The target is a PadR family transcriptional regulator: MGNRTDIWQGTLALMVLKTLATMGPQHGYGIARRIEQTSGDALALNYGTLYPALLKLEQEGAIASEWGLSENNRKAKFYKLTRTGHAQLKREAKEWNQTTAILARFLEGESA

The starting nanobody binder, numbered sequentially along its chain: EVQLVESGGGLVQAGGSLRLSCVASGIPLNFLLMAWYRQPPGNERDWVATIVLWKTSYADSVKGRFTVSRDNAKNTLYLQMNSLEPEDTATYYCWDWLNDIWGQGTLVTVSS

Modelled complex:
């Protein structure tokens, strides 16, 4: 329940929502690239890591998808943030801010 | 109410050191993703360093010289800058990516 896998999965979903809110509609590879860029390449994401988060968010109605063409002229599923997704981002960002000190203490206190 | 405030800038000779502080108020220092950017006089804002959860990443121009750290008890993000060069002259900003909050900046001037 409270293991690292659960924290990472929730964290990735929040990052996806924030990324789409910032950049607008984008295919999965583009979302991963933007998250990697924003992190200064501290994070490395592949589609296999990202895809379960995208499926769950779409199932929840937080993002919606349609097929289109990527810059390489290949079919790709493009995702956009819905009105429900914007509300979820706002709520989850607030929750993250409220719990961040506790989480940081457990994860960072050893390296100071 | 909710803000980031940078401090610790000033005039320093080449080869010197400074430690910048970014204090979060009205909100906990964000554990998810914080970054340092700098804006040299007359230029665009450049990425300097990012801390994502417990990982750090640095621009090539500052690797080995700059270190990001945080002190959660003081709600403060630090940028330790060593071996400063005149090219490091800039206004330095901290950024909370999730909440999209920038500080007002602190000026660092490195003289030769």
């Amino acid at each position: 329940m409270g293991n690292r896998t659960d924290i990472w999965q929730g964290t990735l979903a929040l990052m996806v929502l924030k990324t789409l809110a910032t950049m607008g509609p984008q295919h999965g590879y583009g979302i991963a690239r933007r998250i990697e860029q924003t992190s200064g390449d501290a994070l490395a994401l592949n589609y296999g890591t990202l895809y379960p988060a995208l499926l769950k968010l779409e199932q929840e109605g937080a993002i919606a998808s349609e097929w289109g063409l990527s810059e390489n002229n290949r079919k790709a599923k493009f995702y956009k943030l819905t009105r429900t997704g914007h509300a979820q981002l706002k709520r989850e960002a607030k929750e993250w801010n409220q719990t961040t000190a506790i989480l940081a203490r457990f994860l960072e206190g050893e390296s100071a | 109410e909710v803000q980031l405030v940078e401090s610790g800038g000033g005039l320093v000779q080449a080869g010197g050191s400074l430690r910048l502080s970014c204090v979060a108020s009205g909100i906990p220092l964000n554990f998810l993703l914080m970054a340092w950017y700098r804006q040299p006089p007359g230029n665009e804002r450049d990425w300097v360093a990012t801390i994502v959860l417990w990982k750090t990443s640095y621009a090539d121009s500052v690797k080995g010289r700059f270190t990001v750290s945080r002190d959660n008890a003081k709600n403060t993000l630090y940028l330790q800058m060593n071996s400063l060069e005149p090219e490091d002259t800039a206004t330095y900003y901290c950024w909370d990516w999730l909440n999209d909050i920038w500080g007002q900046g602190t000026l660092v001037t490195v003289s030769s």

All structures and binding outcomes here come from computational predictions of the complex, not from measurements.

## Trial 1

Problem: Binder Phe31 rests against target Thr100, Leu103 and Leu107. What does editing Phe31 to Met do?

Solution: Predicted binding is essentially unchanged, and Phe31 stays. Met keeps target Thr100 and Leu103 but not Leu107, suggesting that a long hydrophobic chain can stand in for the ring.

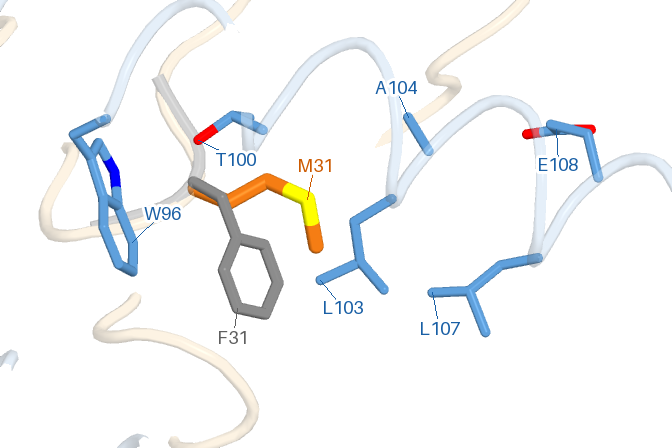
Phe31 to Met (old side chain gray, new orange), with target Thr100, Leu103 and Leu107 in blue. These views use one predicted model apiece and draw its polar contacts as dashes; the discussion ignores those that don't recur across predictions.

## Trial 2

Problem: Binder Leu29 grazes target Thr100, which binder Phe31 also contacts. How do Leu29 to Gln and Phe31 to Leu fare together?

Solution: They bring a large predicted loss and are dropped. No reliable pose emerges. Polar Gln may unsettle the loop, or Leu may fit the target helix poorly.

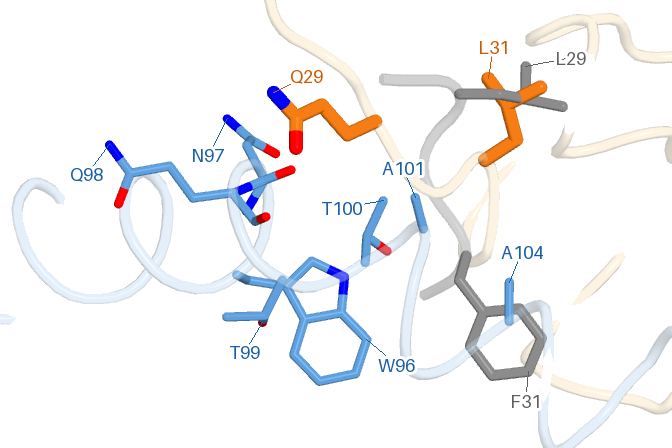
Leu29 to Gln and Phe31 to Leu, overlaid on the earlier pose, with target Trp96 and Thr100.

## Trial 3

Problem: Binder Ile27 touches target Asn97, while binder Phe31 reaches target Leu103 and Leu107. What follows from Ile27 to Thr with Phe31 to Arg?

Solution: The pair is computed to be strongly unfavorable and is discarded. The binder's placement becomes uncertain. A charge beside leucines is plausibly costly, though Thr may also contribute.

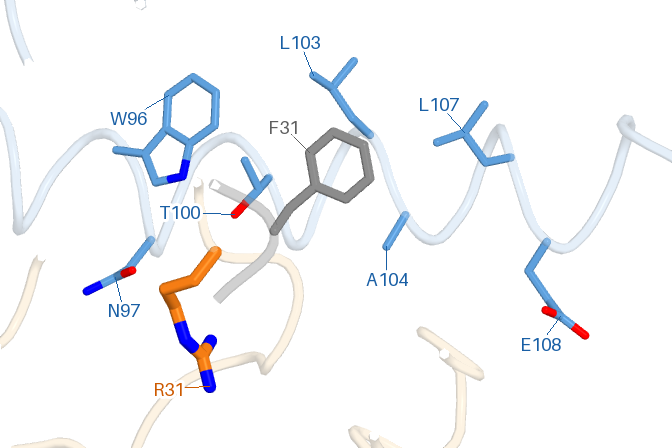
Phe31 to Arg, with target Thr100, Leu103 and Leu107.

## Trial 4

Problem: Binder Asn30 hydrogen-bonds to target Trp96 and Asn97. What is the effect of Asn30 to Ile?

Solution: Predicted binding is sharply reduced, so Asn30 stays. The complex cannot be modelled confidently, probably because Ile's side chain cannot form those hydrogen bonds.

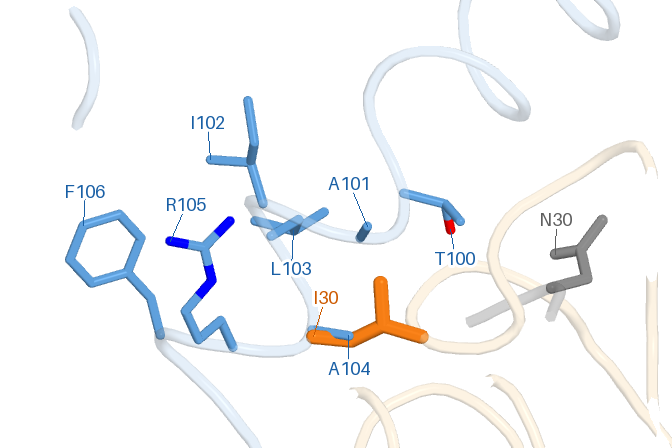
Asn30 to Ile, overlaid on the earlier pose, with target Thr100, Leu103 and Ala104.

## Trial 5

Problem: Binder Leu33 lies against target Thr38 and Ser39, and binder Ser57 hydrogen-bonds to target Gly40's backbone. What about Leu33 to Ile with Ser57 to Gly?

Solution: This is a predicted loss, and neither edit is kept. Ile retains Leu's partners, whereas Gly only brushes target Gly40. The missing hydroxyl is the likelier cause, though it is not tested alone.

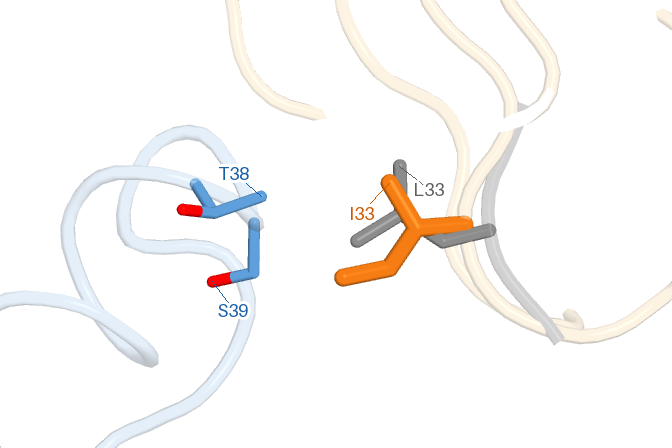
Leu33 to Ile, with target Thr38 and Ser39.

## Trial 6

Problem: Binder Leu53 contacts target Trp96, and binder Trp95 skims target Thr38. How do Leu53 to Val and Trp95 to Met perform?

Solution: Predicted binding is reduced, and both are dropped. Neither smaller residue holds a steady target contact, suggesting lost packing. Binder Lys55 gains a hydrogen bond to target Ala42's backbone, but binder Leu98 loses its bond to target Lys18.

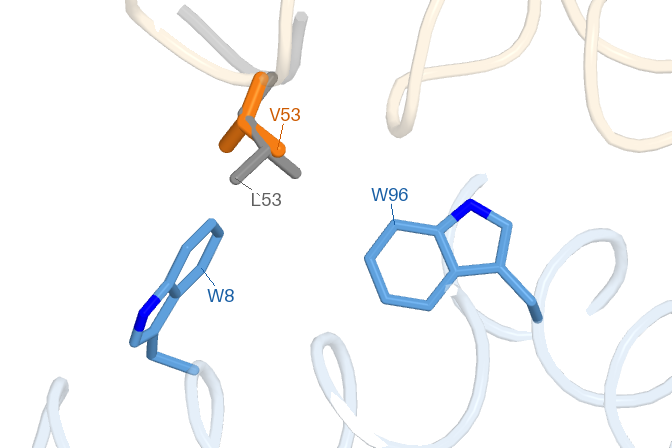
Leu53 to Val, with target Trp8 and Trp96.

## Trial 7

Problem: Binder Ile51 has no lasting target contact, and binder Trp54 only grazes target Arg4. What do Ile51 to Ala and Trp54 to Phe do?

Solution: The pair is computed to be favorable and gives the best design so far. Neither new residue steadily touches the target, so contacts do not explain the result.

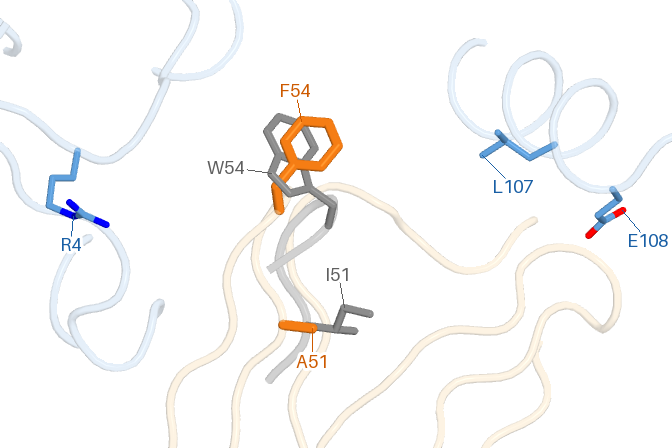
Ile51 to Ala and Trp54 to Phe, with target Arg4, Leu107 and Glu108.

## Trial 8

Problem: Binder Thr50 meets target Ser39, and binder Trp97 covers target Met15, Lys18 and Thr38. What comes of Thr50 to Val with Trp97 to Phe?

Solution: A large predicted loss rules the pair out. No dependable pose is found. The smaller ring may not span those target residues, or Thr's hydroxyl may be missed.

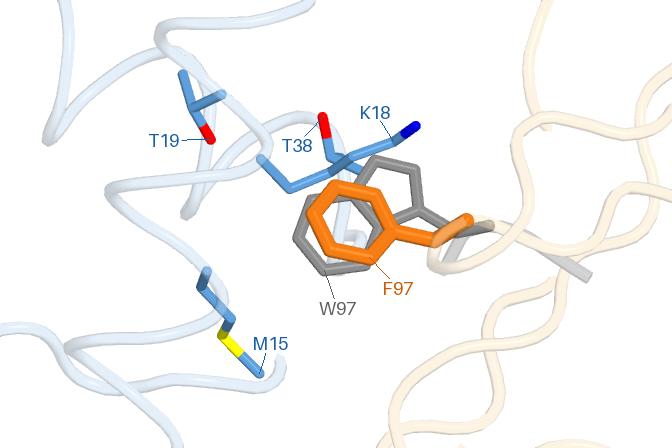
Trp97 to Phe, with target Met15, Lys18 and Thr38.

## Trial 9

Problem: Binder Asn99 hydrogen-bonds to target Asn97. How does Asn99 to Arg fare?

Solution: Predicted binding is greatly reduced, and Asn99 remains. Arg still bonds to target Asn97, while binder Phe31 gains target Ala104 and binder Pro28 loses target Thr100. These small shifts do not explain so large an effect.

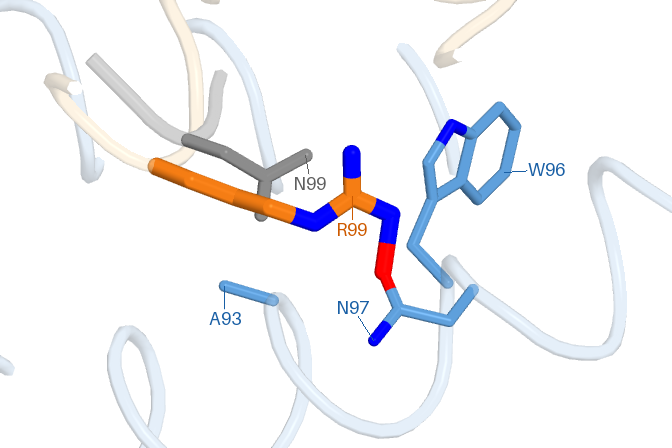
Asn99 to Arg, with target Ala93, Trp96 and Asn97.

## Trial 10

Problem: Binder Leu33 sits against target Thr38 and Ser39. What happens with Leu33 to Ser?

Solution: The edit is computed to be highly unfavorable and is set aside. The model gives no trustworthy placement. Although these target residues are polar, they seem to need a bulkier, hydrophobic partner.

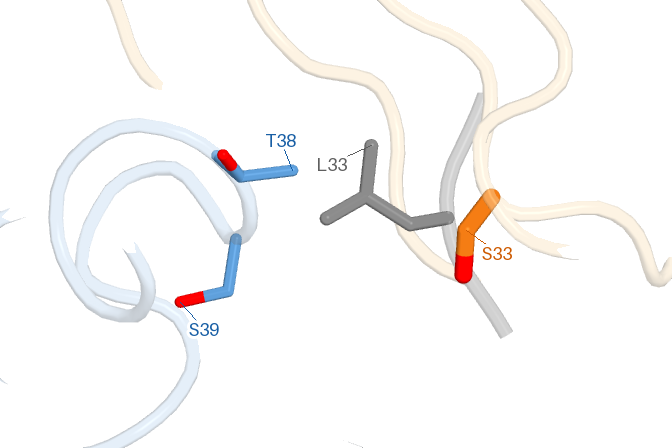
Leu33 to Ser, with target Thr38 and Ser39.

## Trial 11

Problem: Binder Leu32 nestles against target Met15 and Trp96, and binder Lys55 touches target Ala42. What follows from Leu32 to Val with Lys55 to Asn?

Solution: The result is a large predicted loss, so neither is kept. The pose is uncertain. Both side chains shorten, and either may fall short of its nonpolar partners.

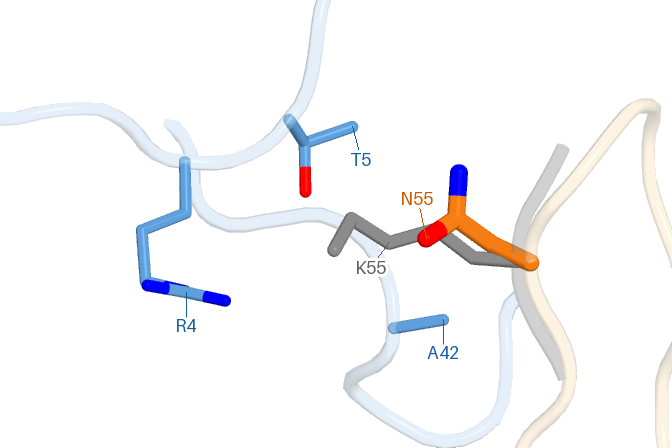
Lys55 to Asn, overlaid on the earlier pose, with target Arg4, Thr5 and Ala42.

## Trial 12

Problem: Binder Pro28 now contacts target Thr100 and Ala101. What does Pro28 to Thr do?

Solution: Predicted binding is improved, making this the best design so far. Thr keeps the same partners. Binder Phe31 adds contact with target Leu103 and Ala104, and binder Ser57 gains a hydrogen bond to target Ser39's backbone. Removing proline's rigidity may let the binder settle more snugly.

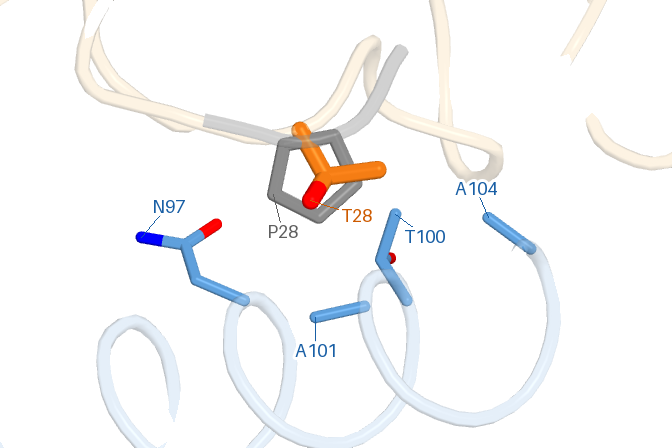
Pro28 to Thr, with target Thr100 and Ala101.

## Trial 13

Problem: Binder Asn30 bonds to target Trp96 and Asn97, and binder Leu98 fits against target Leu14, Ala93 and Trp96. What about Asn30 to Asp with Leu98 to Tyr?

Solution: Predicted binding is steeply reduced, and both are discarded. No convincing complex appears. Asp lacks Asn's hydrogen-bond donor and Tyr may be too bulky, so either could be responsible.

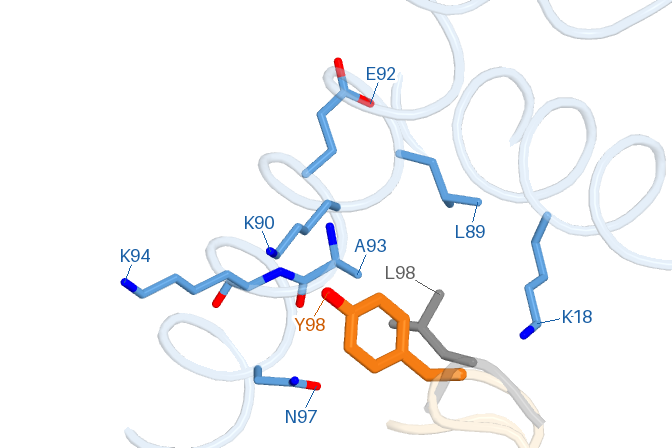
Leu98 to Tyr, overlaid on the earlier pose, with target Lys18, Leu89 and Ala93.

## Trial 14

Problem: Binder Phe31 spans target Thr100, Leu103, Ala104 and Leu107, and binder Asn99 bonds to target Asn97. How do Phe31 to Ile and Asn99 to Ser perform?

Solution: They are computed to be strongly unfavorable and are dropped. Ile reaches only target Trp96 and Thr100, Ser merely brushes target Lys18, and binder Ser57 loses its bond to target Ser39. Both replacements may be too short.

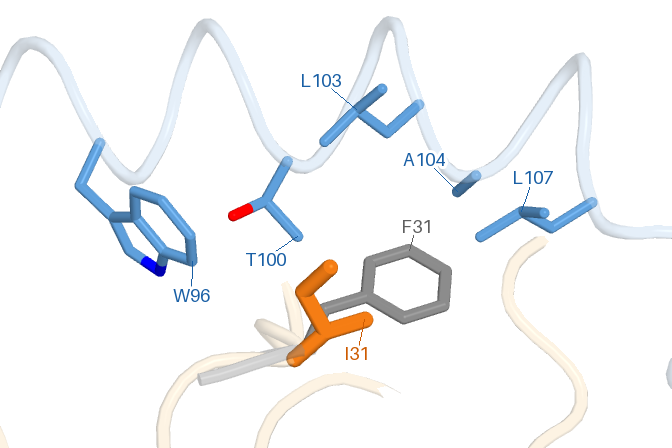
Phe31 to Ile, with target Trp96, Thr100 and Leu103.

## Trial 15

Problem: Binder Thr50 touches target Ser39, and binder Leu98 lies among target Leu14, Ala93 and Trp96. What comes of Thr50 to Ser with Leu98 to Lys?

Solution: A large predicted loss follows, and neither is adopted. The binding mode is unresolved. Placing a charge in a hydrophobic patch is a likely cost, although Thr's lost methyl could matter too.

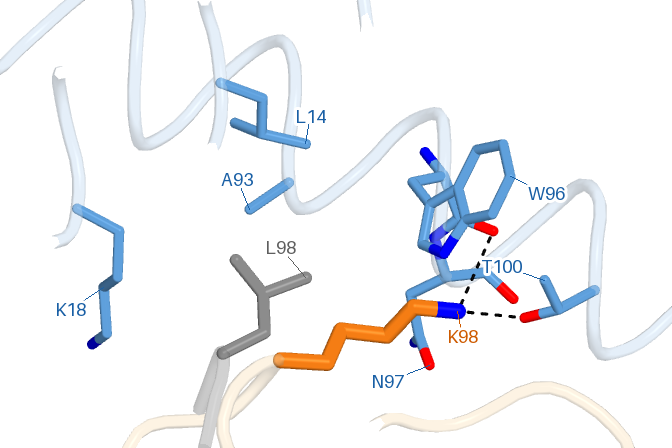
Leu98 to Lys, with target Leu14, Lys18, Ala93 and Trp96.

## Trial 16

Problem: Binder Thr50 contacts target Ser39, and binder Ser57 hydrogen-bonds to the backbone of target Ser39 and Gly40. What do Thr50 to Asn and Ser57 to Phe do?

Solution: Predicted binding is heavily reduced, so both are rejected. Asn bonds to target Ser39's backbone, but Phe trades Ser's bonds for contact with target Ala42, which binder Lys55 loses. The ring may crowd this target loop.

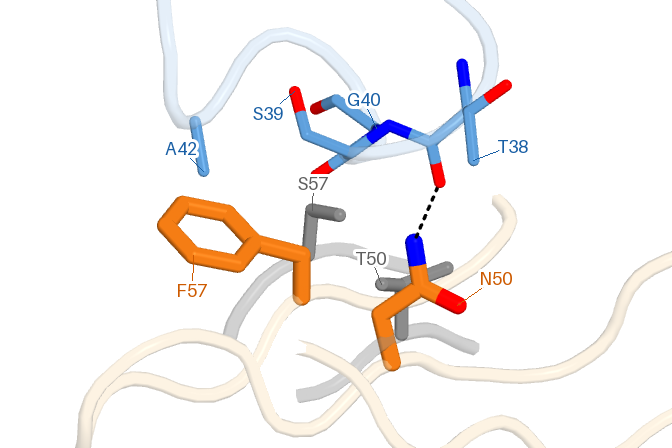
Thr50 to Asn and Ser57 to Phe, with target Ser39, Gly40 and Ala42.

## Trial 17

Problem: Binder Leu98 contacts target Leu14, Ala93 and Trp96, and its backbone bonds to target Lys18. How does Leu98 to Met fare?

Solution: It is computed to be unfavorable, and Leu98 stays. Met keeps the backbone bond but leans on target Lys18 instead of Trp96, and binder Ser57 loses its bond to target Ser39. Leu's branched shape probably fills this patch better.

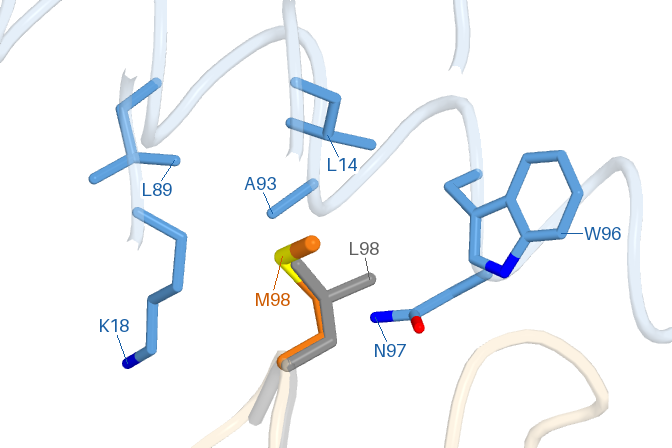
Leu98 to Met, with target Leu14, Lys18, Ala93 and Trp96.

## What the predictions favor

The best design overall, a predicted gain over the start, carries Pro28 to Thr, Ile51 to Ala and Trp54 to Phe: EVQLVESGGGLVQAGGSLRLSCVASGITLNFLLMAWYRQPPGNERDWVATAVLFKTSYADSVKGRFTVSRDNAKNTLYLQMNSLEPEDTATYYCWDWLNDIWGQGTLVTVSS

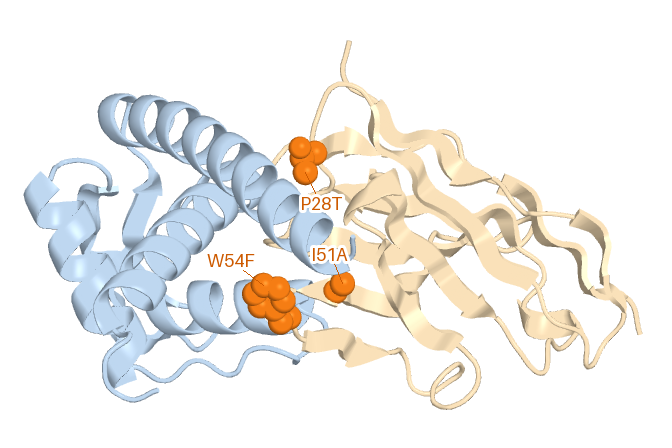
The final complex, with the target pale blue, the binder pale orange and the edited side chains as orange spheres.

The predictions favor hydrophobic side chains against the target's helices. Binder position 31 suits Phe, or Met in the starting design, along target Thr100 and Leu103. Binder Leu32 and Leu98 gather around target Leu14 and Trp96, while binder Leu33 and Trp97 cover target Thr38.

They also favor compact hydrogen-bonding residues: binder Asn30 and Asn99 at target Asn97, and binder Ser57 at the backbone of target Ser39 and Gly40. Thr is preferred over Pro at binder position 28, and binder Ala51 and Phe54 are supported only as a pair.

The predictions argue against Ile at binder position 30, Ser at 33, Met at 98 and Arg at 99. Less certainly, because the edits come in pairs, they also discourage charge at 31 or 98, smaller side chains at 32, 53 or 97, and losing the hydroxyl at 57.